# Changing a nanobody against a SnoaL-like polyketide cyclase

The target was a SnoaL-like polyketide cyclase from Actinomycetes.

Target sequence: MSPEENKAIVANYLEQAWGKGDWAVAEEVVADDVVFHDQIREGDLPAGREGMREAMRRISTGLPDFTMDVHELIAEGDFVVIRWSSTGTHNGFFNGFPATGRSVTLESISIVRLKDGRIVEGWQEADQFGAARQLGMLPKGNMPKPMAWLVVKGIRLKDRLSRRGRTA

Starting nanobody, numbered sequentially rather than by an antibody scheme: QVQLVESGGGLVQPGGSLRLSCAASGSISRMGRLGWYRQAPGEQRESVASMLLSVVLTYADSVKGRFTISRDNAKNTVALQMNSLKPEDTAVYYCHAARFLLGGVIDYWGQGTQVTVSS

A model of the two together, with the target as the first chain:
């Protein structure tokens, strides 16, 4: 398959999954044994297509109005790169937190690998700290230097105490 | 809210050309699909040309090879170049944009511009 054909397959997949919400049709171009690397949820999701379904179900529960704004689709060899962003309202349980009611924008880059017209492997990188700050789960900006040193001192103390505890 | 405003319609003789333009008040780069529809008197609105994520272009069979859809993200416009116009192309032409949501779309429509192909 040419890079241009791979881009078209991915573009149609994105429309079916996001624009129409037709996951049964969208999965027709996804291999049964697809490998999807999600560092945020490492080991937390089922393998294959089931993992993709569960990931999307969790997003739809927490952010049912989450957009898919695709900025670039770039193809080379068997890979398609998707630079995209999503905006939504945190209106349900998500990542262990009840709804905050806040708006959030998530900036993301995804890479998928295709074989014989099917998605067989994928990677997702997303700005999770930026999203967490928007939701009020993390402080904005850098911490003042004196406070940062107190945090580091606490980390160093905790590590020393953990070593002492092991010999008891 | 995104507003779409069409321009470039008018009266043209058979075999002539027109270029329609659609200006958007919001960013078209966030749209999953951009397109042109038309409606002739007494008929249903039909898709003429559409663009999925600047990757997949789709045209009605009746306009293939004659019409070309394009976009300009910097000017925030989408255009329809119409060549070799025929009387059956006479219709009101509507600009359309769709923003993808998880499991749905938000559709935006222009007010339309009249194209008349007549001797």
């Amino acid at each position: 398959m040419s890079p241009e054909e791979n881009k078209a397959i991915v573009a149609n997949y994105l429309e079916q999954a996001w624009g129409k919400g037709d996951w049964a049709v969208a999965e027709e171009v996804v291999a049964d044994d697809v490998v999807f690397h999600d560092q945020i949820r490492e080991g937390d999701l089922p393998a294959g297509r089931e993992g993709m379904r569960e990931a999307m179900r969790r997003i739809s529960t927490g952010l049912p109005d989450f957009t898919m704004d695709v900025h670039e689709l770039i193809a080379e060899g068997d890979f398609v790169v998707i630079r995209w962003s999503s905006t939504g309202t945190h209106n349900g349980f998500f990542n262990g937190f009840p709804a905050t009611g806040r708006s959030v924008t998530l900036e993301s880059i995804s890479i998928v690998r295709l074989k014989d017209g099917r998605i067989v492997e994928g990677w997702q990188e997303a700005d999770q700290f930026g999203a967490a700050r928007q939701l009020g789960m993390l402080p904005k900006g850098n911490m003042p230097k004196p406070m940062a040193w107190l945090v580091v001192k606490g980390i160093r103390l905790k590590d020393r105490l953990s070593r002492r505890g092991r010999t008891a | 809210q995104v507003q779409l405003v069409e321009s470039g319609g008018g009266l043209v003789q058979p075999g002539g050309s027109l270029r329609l333009s659609c200006a958007a008040s919001g960013s078209i780069s966030r749209m999953g699909r951009l397109g042109w529809y038309r409606q002739a008197p007494g008929e249903q609105r039909e898709s003429v040309a559409s663009m999925l994520l600047s990757v997949v272009l789709t045209y009605a069979d009746s306009v293939k090879g004659r019409f070309t859809i394009s976009r300009d993200n910097a000017k925030n416009t989408v255009a329809l170049q119409m060549n070799s116009l025929k009387p059956e192309d006479t219709a009101v032409y509507y600009c359309h944009a769709a923003r993808f949501l998880l499991g749905g779309v938000i559709d935006y429509w222009g007010q339309g511009t009249q194209v008349t192909v007549s001797s």

All structures and effects on binding were computed, not measured, so they are best read as plausible guesses.

## Variant 1: L52F and G104Y

The L52F/G104Y variant's predicted affinity for the target decreased sharply, and the starting design was kept. Binder Leu52, in CDR2, had rested against the target's helical Ala11, Asn12 and Glu15, while Gly104, in CDR3, had shared a backbone hydrogen bond with target Trp18. The variant could not be placed reliably on the target. Either new ring may have been too bulky, but their effects could not be separated.

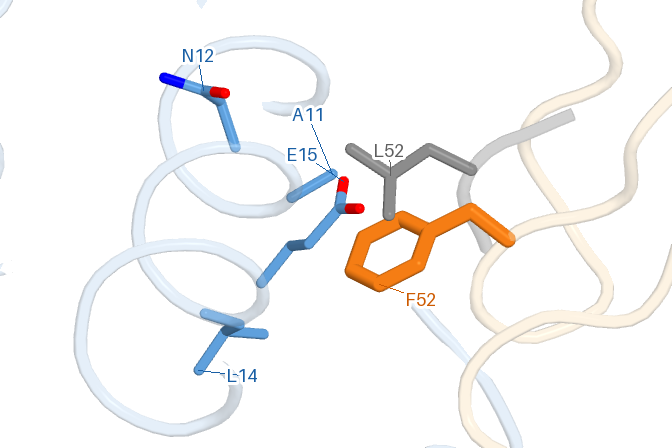
L52F beside target Ala11, Asn12 and Glu15, with the old side chain gray, the new one orange and target residues blue. Here and below, any dashes link polar atoms that lie close in one sampled model; the discussion ignores those that don't recur across predictions.

## Variant 2: F100W

With F100W in place, the target was predicted to be engaged better than by the starting design. In the binder's CDR3, Phe100 had lain against target Glu15, Trp18 and Gly19, with a backbone hydrogen bond to Met68. Tryptophan kept all of this and also packed against target Leu14 and Met68, although binder Leu53 lost touch with Leu14. The larger ring probably filled the space between the target's helix and loop more completely. F100W was carried forward.

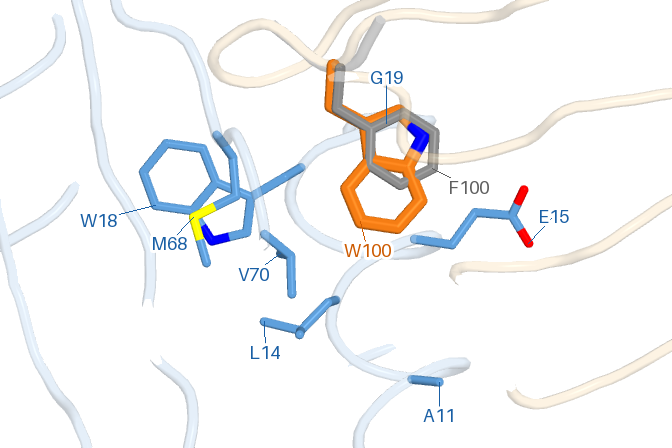
F100W among target Leu14, Glu15, Trp18, Gly19 and Met68.

## Variant 3: L53V and L102I

If tested, L53V with L102I was expected to come out far behind the best design so far. In CDR2, the shorter Val53 kept target Val70 but traded Ala11 for Leu73. In CDR3, Ile102 retained the leucine's contacts and added target Met56 and Pro64. The contacts did not explain so large a setback, although both new residues branch close to the backbone and may have fitted awkwardly. Neither was kept.

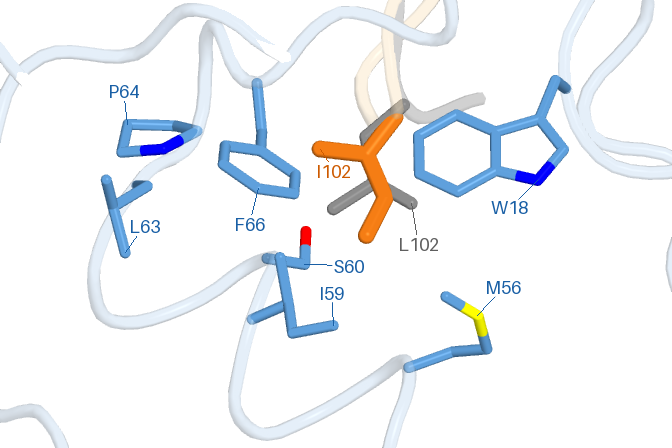
L102I with target Trp18, Met56, Ile59, Ser60, Pro64 and Phe66.

## Variant 4: L101K and V105N

Taken together, L101K and V105N appeared to favor binding in the prediction, and both CDR3 changes were retained. Binder Leu101 had touched target Thr67, and lysine reached Asp65 as well. Its positive charge plausibly suited that acidic neighbor, though no salt bridge appeared. Binder Val105 had only grazed target Gly19, whereas asparagine settled against it and hydrogen-bonded to its backbone. Either change, or both, could have supplied the gain.

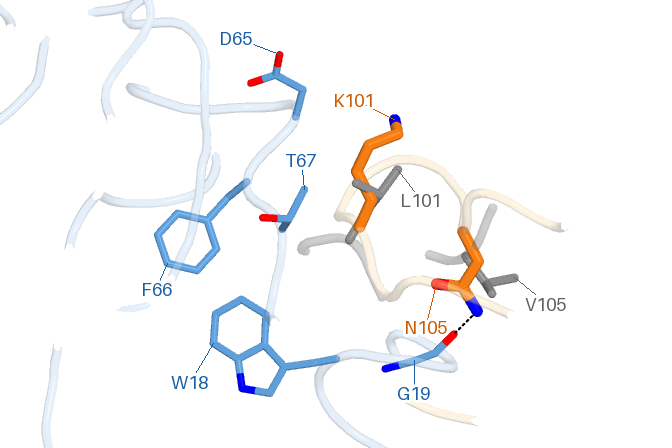
L101K and V105N near target Gly19, Asp65 and Thr67.

## Variant 5: R33H, W100S and K101W

The computed affinity of the R33H/W100S/K101W variant fell steeply, and it was discarded. No trustworthy complex emerged, leaving only the old contacts as clues. Binder Arg33 had formed a salt bridge with target Glu15, which a shorter, mostly neutral histidine would struggle to replace. Serine removed the broad ring of binder Trp100, while the new tryptophan put bulk where Lys101 had met target Asp65 and Thr67. Any of these could have hurt.

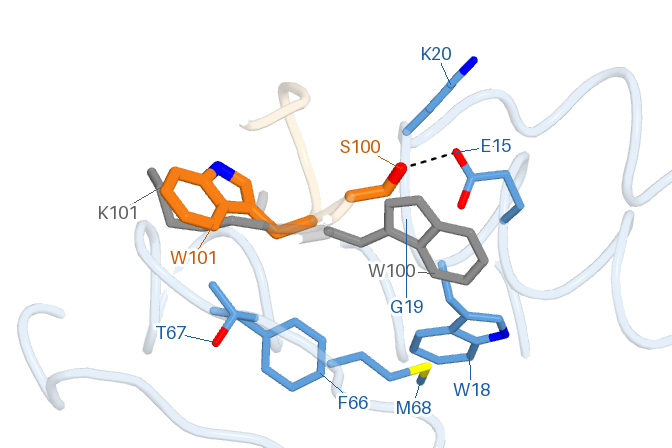
W100S and K101W with target Glu15, Trp18, Thr67 and Met68.

## Variant 6: L52F

With L52F alone, modelled engagement of the target was much worse than for the best design so far, so leucine stayed. Phenylalanine still touched target Ala11 and Glu15 but lost Asn12, and nearby binder Val55 came away from Ala11. New polar contacts elsewhere did not compensate. The rigid ring seemed to fit poorly against this helix, and could by itself have accounted for the first variant's result.

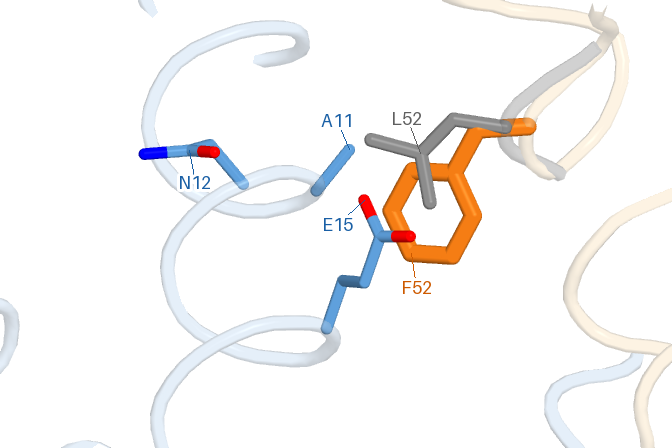
L52F against target Ala11, Asn12 and Glu15.

## Variant 7: L53V, R99K and L102F

In a binding test, the combination of L53V, R99K and L102F was expected to trail the best design so far, and it was dropped. Binder Val53 held target Val70 but lost Ala11 and Leu73. Binder Lys99 preserved the salt bridge to target Asp69, and Phe102 added contact with target Met56. Elsewhere, binder Trp100 lost target Trp18, and binder Asn105 lost its hydrogen bond. Thinner packing at position 53 was one possible cause among several.

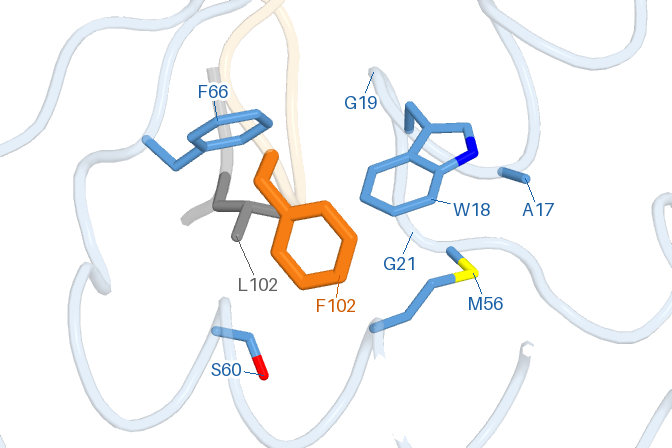
L102F beside target Trp18, Met56, Ser60 and Phe66.

## Variant 8: L34M, L57P and A98Q

As a group, L34M, L57P and A98Q were predicted to favor binding, and all were carried forward. These binder positions, in CDR1, CDR2 and CDR3 respectively, made no lasting contact with the target before or after. Binder Ser29 gained a hydrogen bond to target His71, while Asn105 stopped packing against target Gly19 but remained hydrogen-bonded to it. The benefit may have come indirectly through loop shape, and no single change could be credited.

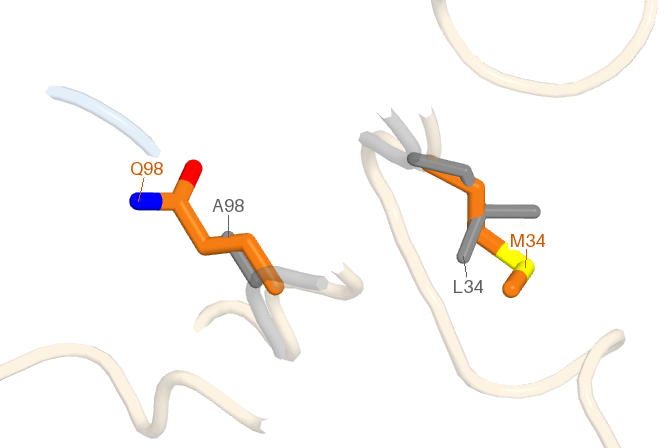
L34M and A98Q in the binder, with no target residue near enough to be drawn.

## Variant 9: L102P

The L102P variant's predicted affinity decreased, and leucine was retained. Binder Leu102 had nestled against target Trp18, Ser60 and Phe66, pairing its backbone with that of Phe66. Proline touched only Met56 and Phe66, and the hydrogen bond disappeared. Proline has no backbone NH to donate and restricts the shape of the chain, which probably made it a poor partner for this target loop.

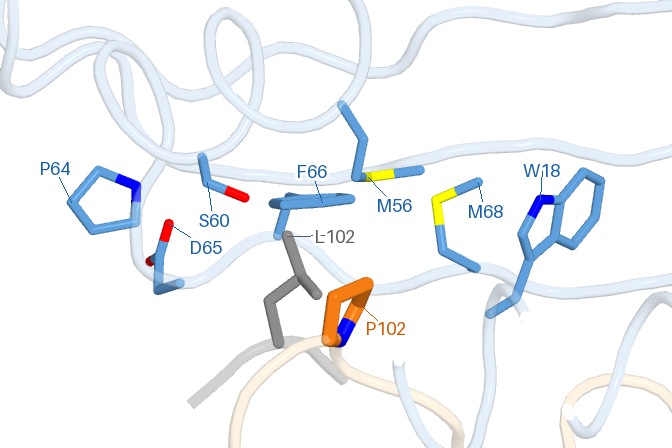
L102P near target Trp18, Met56, Ser60 and Phe66.

## Variant 10: L52Q and R99I

With L52Q and R99I in place, predicted binding was far poorer than for the best design so far. Binder Gln52 hydrogen-bonded to target Glu15 but gave up the leucine's packing against Asn12 and Glu15. Binder Ile99 still touched target Thr67 but, being uncharged, lost the salt bridge to Asp69. The new hydrogen bond apparently could not repay the lost packing, the lost charge pair or both. Neither change was kept.

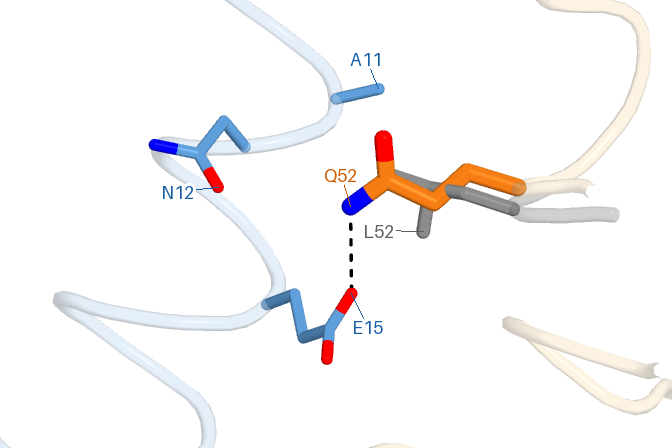
L52Q alongside target Ala11, Asn12 and Glu15.

## Variant 11: K101M and N105Q

K101M with N105Q was expected to finish behind the best design so far if tested, and the pair was set aside. Binder Met101 touched target Asp65 and Thr67 as lysine had, but without a positive charge. The longer Gln105 merely brushed target Gly19 and lost the hydrogen bond to its backbone. Binder Trp100 also stopped packing against target Met68. A poorer polar match at either changed position could have contributed.

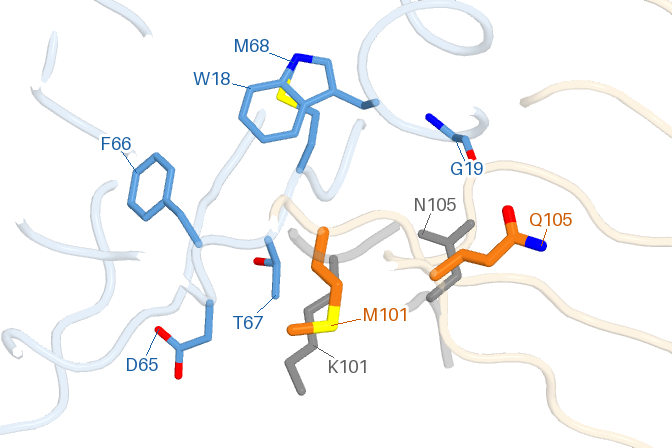
K101M and N105Q with target Gly19, Asp65, Thr67 and Met68.

## Variant 12: L53M, R99K and N105S

Together, L53M, R99K and N105S appeared to disfavor binding strongly in the model, and none was adopted. Binder Met53 kept the leucine's partners and added target Leu14, and Lys99 maintained the salt bridge to target Asp69. The short Ser105, however, lost the hydrogen bond to target Gly19, and binder Ser29, Trp100 and Lys101 also lost contacts. These scattered losses only partly explained the size of the decline.

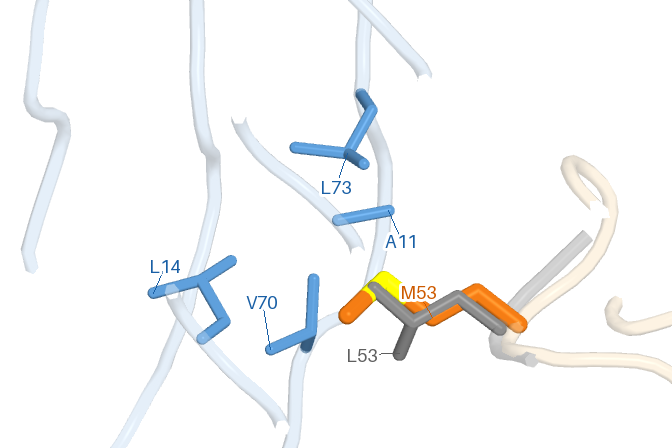
L53M among target Ala11, Leu14, Val70 and Leu73.

## Variant 13: S29R, R30S and L53W

The S29R/R30S/L53W variant's modelled affinity dropped greatly, and it was not kept. In CDR1, Arg29 lost the serine's hydrogen bond to target His71, and Ser30 no longer reached target Asp69. Binder Trp53 left target Ala11 and Leu73, lying instead against Leu14 and the stretch from Met68 to Val70. The nanobody shifted, drawing its Val55 away from target Lys7 and Ala8. The tryptophan may have been too large for the original arrangement.

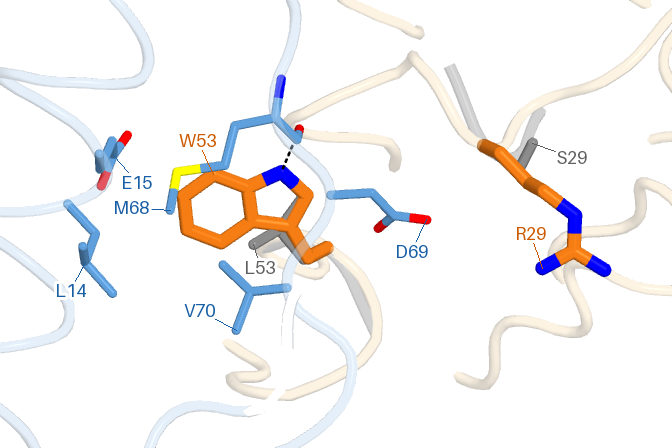
L53W and S29R near target Leu14, Met68, Asp69 and Val70, with the old binder laid onto the new pose.

## Variant 14: V55M, R99Q and W100N

With V55M, R99Q and W100N, the target was predicted to be held far less well than by the best design so far, which stayed unchanged. The variant's bound position was too uncertain to interpret. Binder Val55 had fitted among target Lys7, Ala8, Ala11 and Leu73, where methionine might have been too long. Glutamine removed the charge facing target Asp69, and asparagine removed the large ring at binder position 100. Each was a plausible cause.

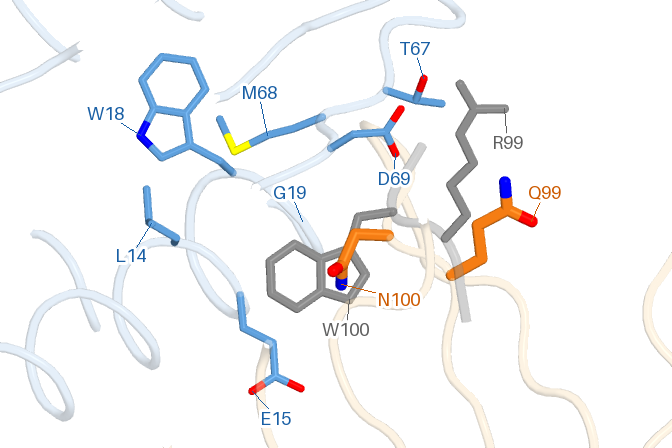
W100N and R99Q with target Leu14, Trp18, Thr67, Met68 and Asp69.

## Variant 15: V56T

If tested, V56T was expected to fall behind the best design so far, so valine remained. Binder Val56, in CDR2, had leaned on target Ala8, whereas threonine made no persistent contact. Nearby, binder Leu52 lost target Asn12, and binder Val55 lost target Ala11. Threonine resembles valine in shape but replaces a methyl with a hydroxyl, suggesting that a small nonpolar contact had helped seat CDR2 on the helix.

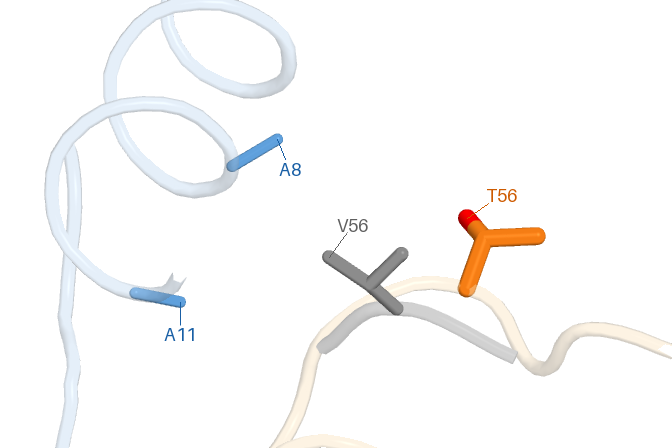
V56T next to target Ala8 and Ala11.

## Variant 16: R30H

Taken on its own, R30H appeared binding-neutral in the prediction, and it was not carried forward. In the binder's CDR1, histidine lay against target Asp69 as arginine had. Arg30 formed no salt bridge in the best design so far, which may explain why its charge was dispensable.

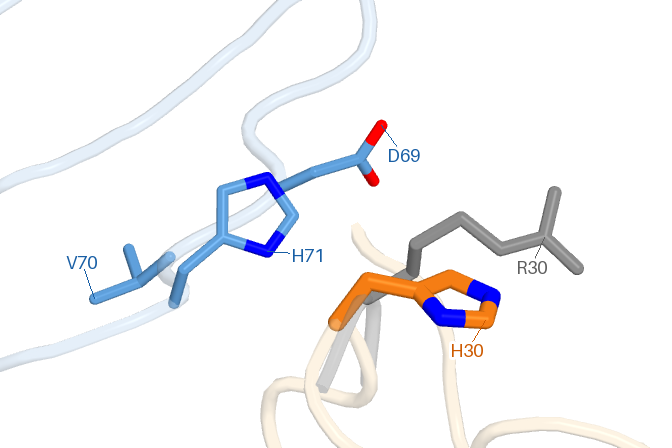
R30H beside target Asp69, Val70 and His71.

## Variant 17: S29N and R30K

The S29N/R30K variant's predicted affinity was roughly maintained, and the best design so far stood. Binder Asn29 still hydrogen-bonded to target His71, now through backbone, and Lys30 took over the contact with target Asp69. This part of CDR1 seemed tolerant of similar polar residues.

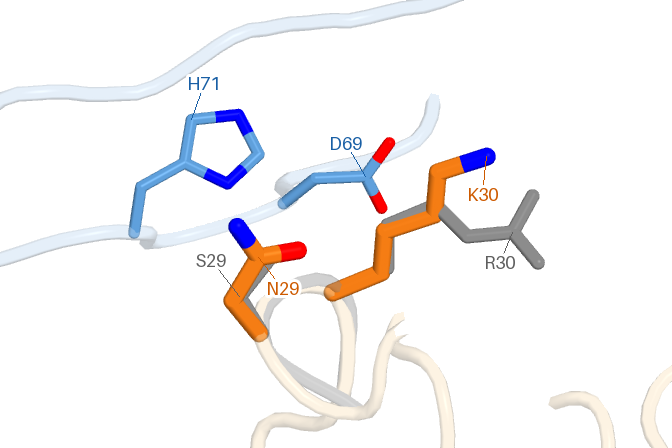
S29N and R30K near target Asp69 and His71.

## Variant 18: W100F

With W100F in place, computed binding was weaker than for the best design so far, and tryptophan stayed. Phenylalanine kept the backbone hydrogen bond to target Met68 but no longer packed against Leu14 or Met68, undoing the contacts gained in the second variant. Binder Ser29 also lost its bond to target His71. The same preference in both directions supported a real role for the larger ring in the model.

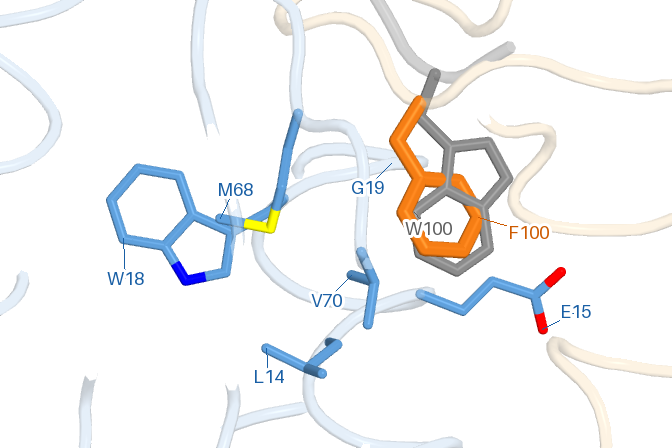
W100F among target Leu14, Glu15, Trp18, Gly19 and Met68.

## The best design and what the predictions favored

The overall best was variant 8, which carried L34M, L57P, A98Q, F100W, L101K and V105N. It was predicted to bind far better than the starting nanobody, and its interface was modelled with confidence.

Final sequence: QVQLVESGGGLVQPGGSLRLSCAASGSISRMGRMGWYRQAPGEQRESVASMLLSVVPTYADSVKGRFTISRDNAKNTVALQMNSLKPEDTAVYYCHAQRWKLGGNIDYWGQGTQVTVSS

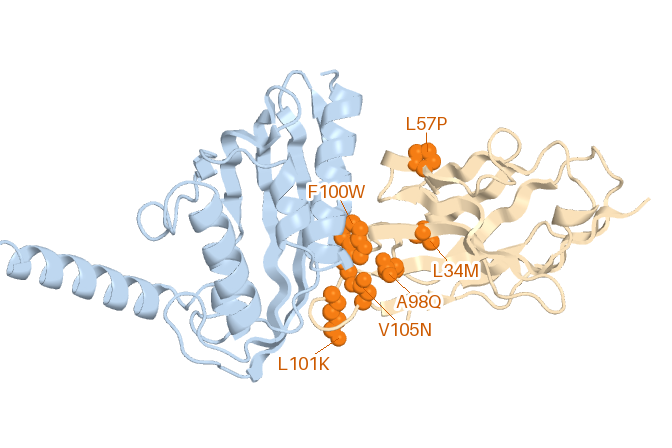
The final complex, with the target pale blue, the binder pale orange and side chains that differ from the start as orange spheres.

In CDR3, the predictions most clearly favored tryptophan at position 100, spanning from the target helix around Leu14 and Trp18 to Met68. They preferred leucine at binder position 102, with its backbone free to bond to target Phe66. Around this core they favored polar partners: binder Lys101 near target Asp65, binder Asn105 at the backbone of target Gly19, and arginines at binder positions 33 and 99 opposite target Glu15 and Asp69. These polar preferences rested on combined changes and were less certain.

In CDR2, the predictions favored modest aliphatic side chains, with leucines at 52 and 53 and valines at 55 and 56 covering the target surface around Ala8, Ala11, Val70 and Leu73. Only positions 52 and 56 were changed alone. Binder positions 29 and 30 accepted similar polar residues, and Met34, Pro57 and Gln98 helped as a set without steadily touching the target.

The predictions argued against phenylalanine at binder position 52, threonine at 56, a smaller side chain at 100 and proline at 102. Every variant that replaced binder Leu53 or Arg99 also fared worse, always alongside other changes. Added contacts alone were a poor guide, since the predictions favored them only in variants that left the existing packing and hydrogen bonds largely intact.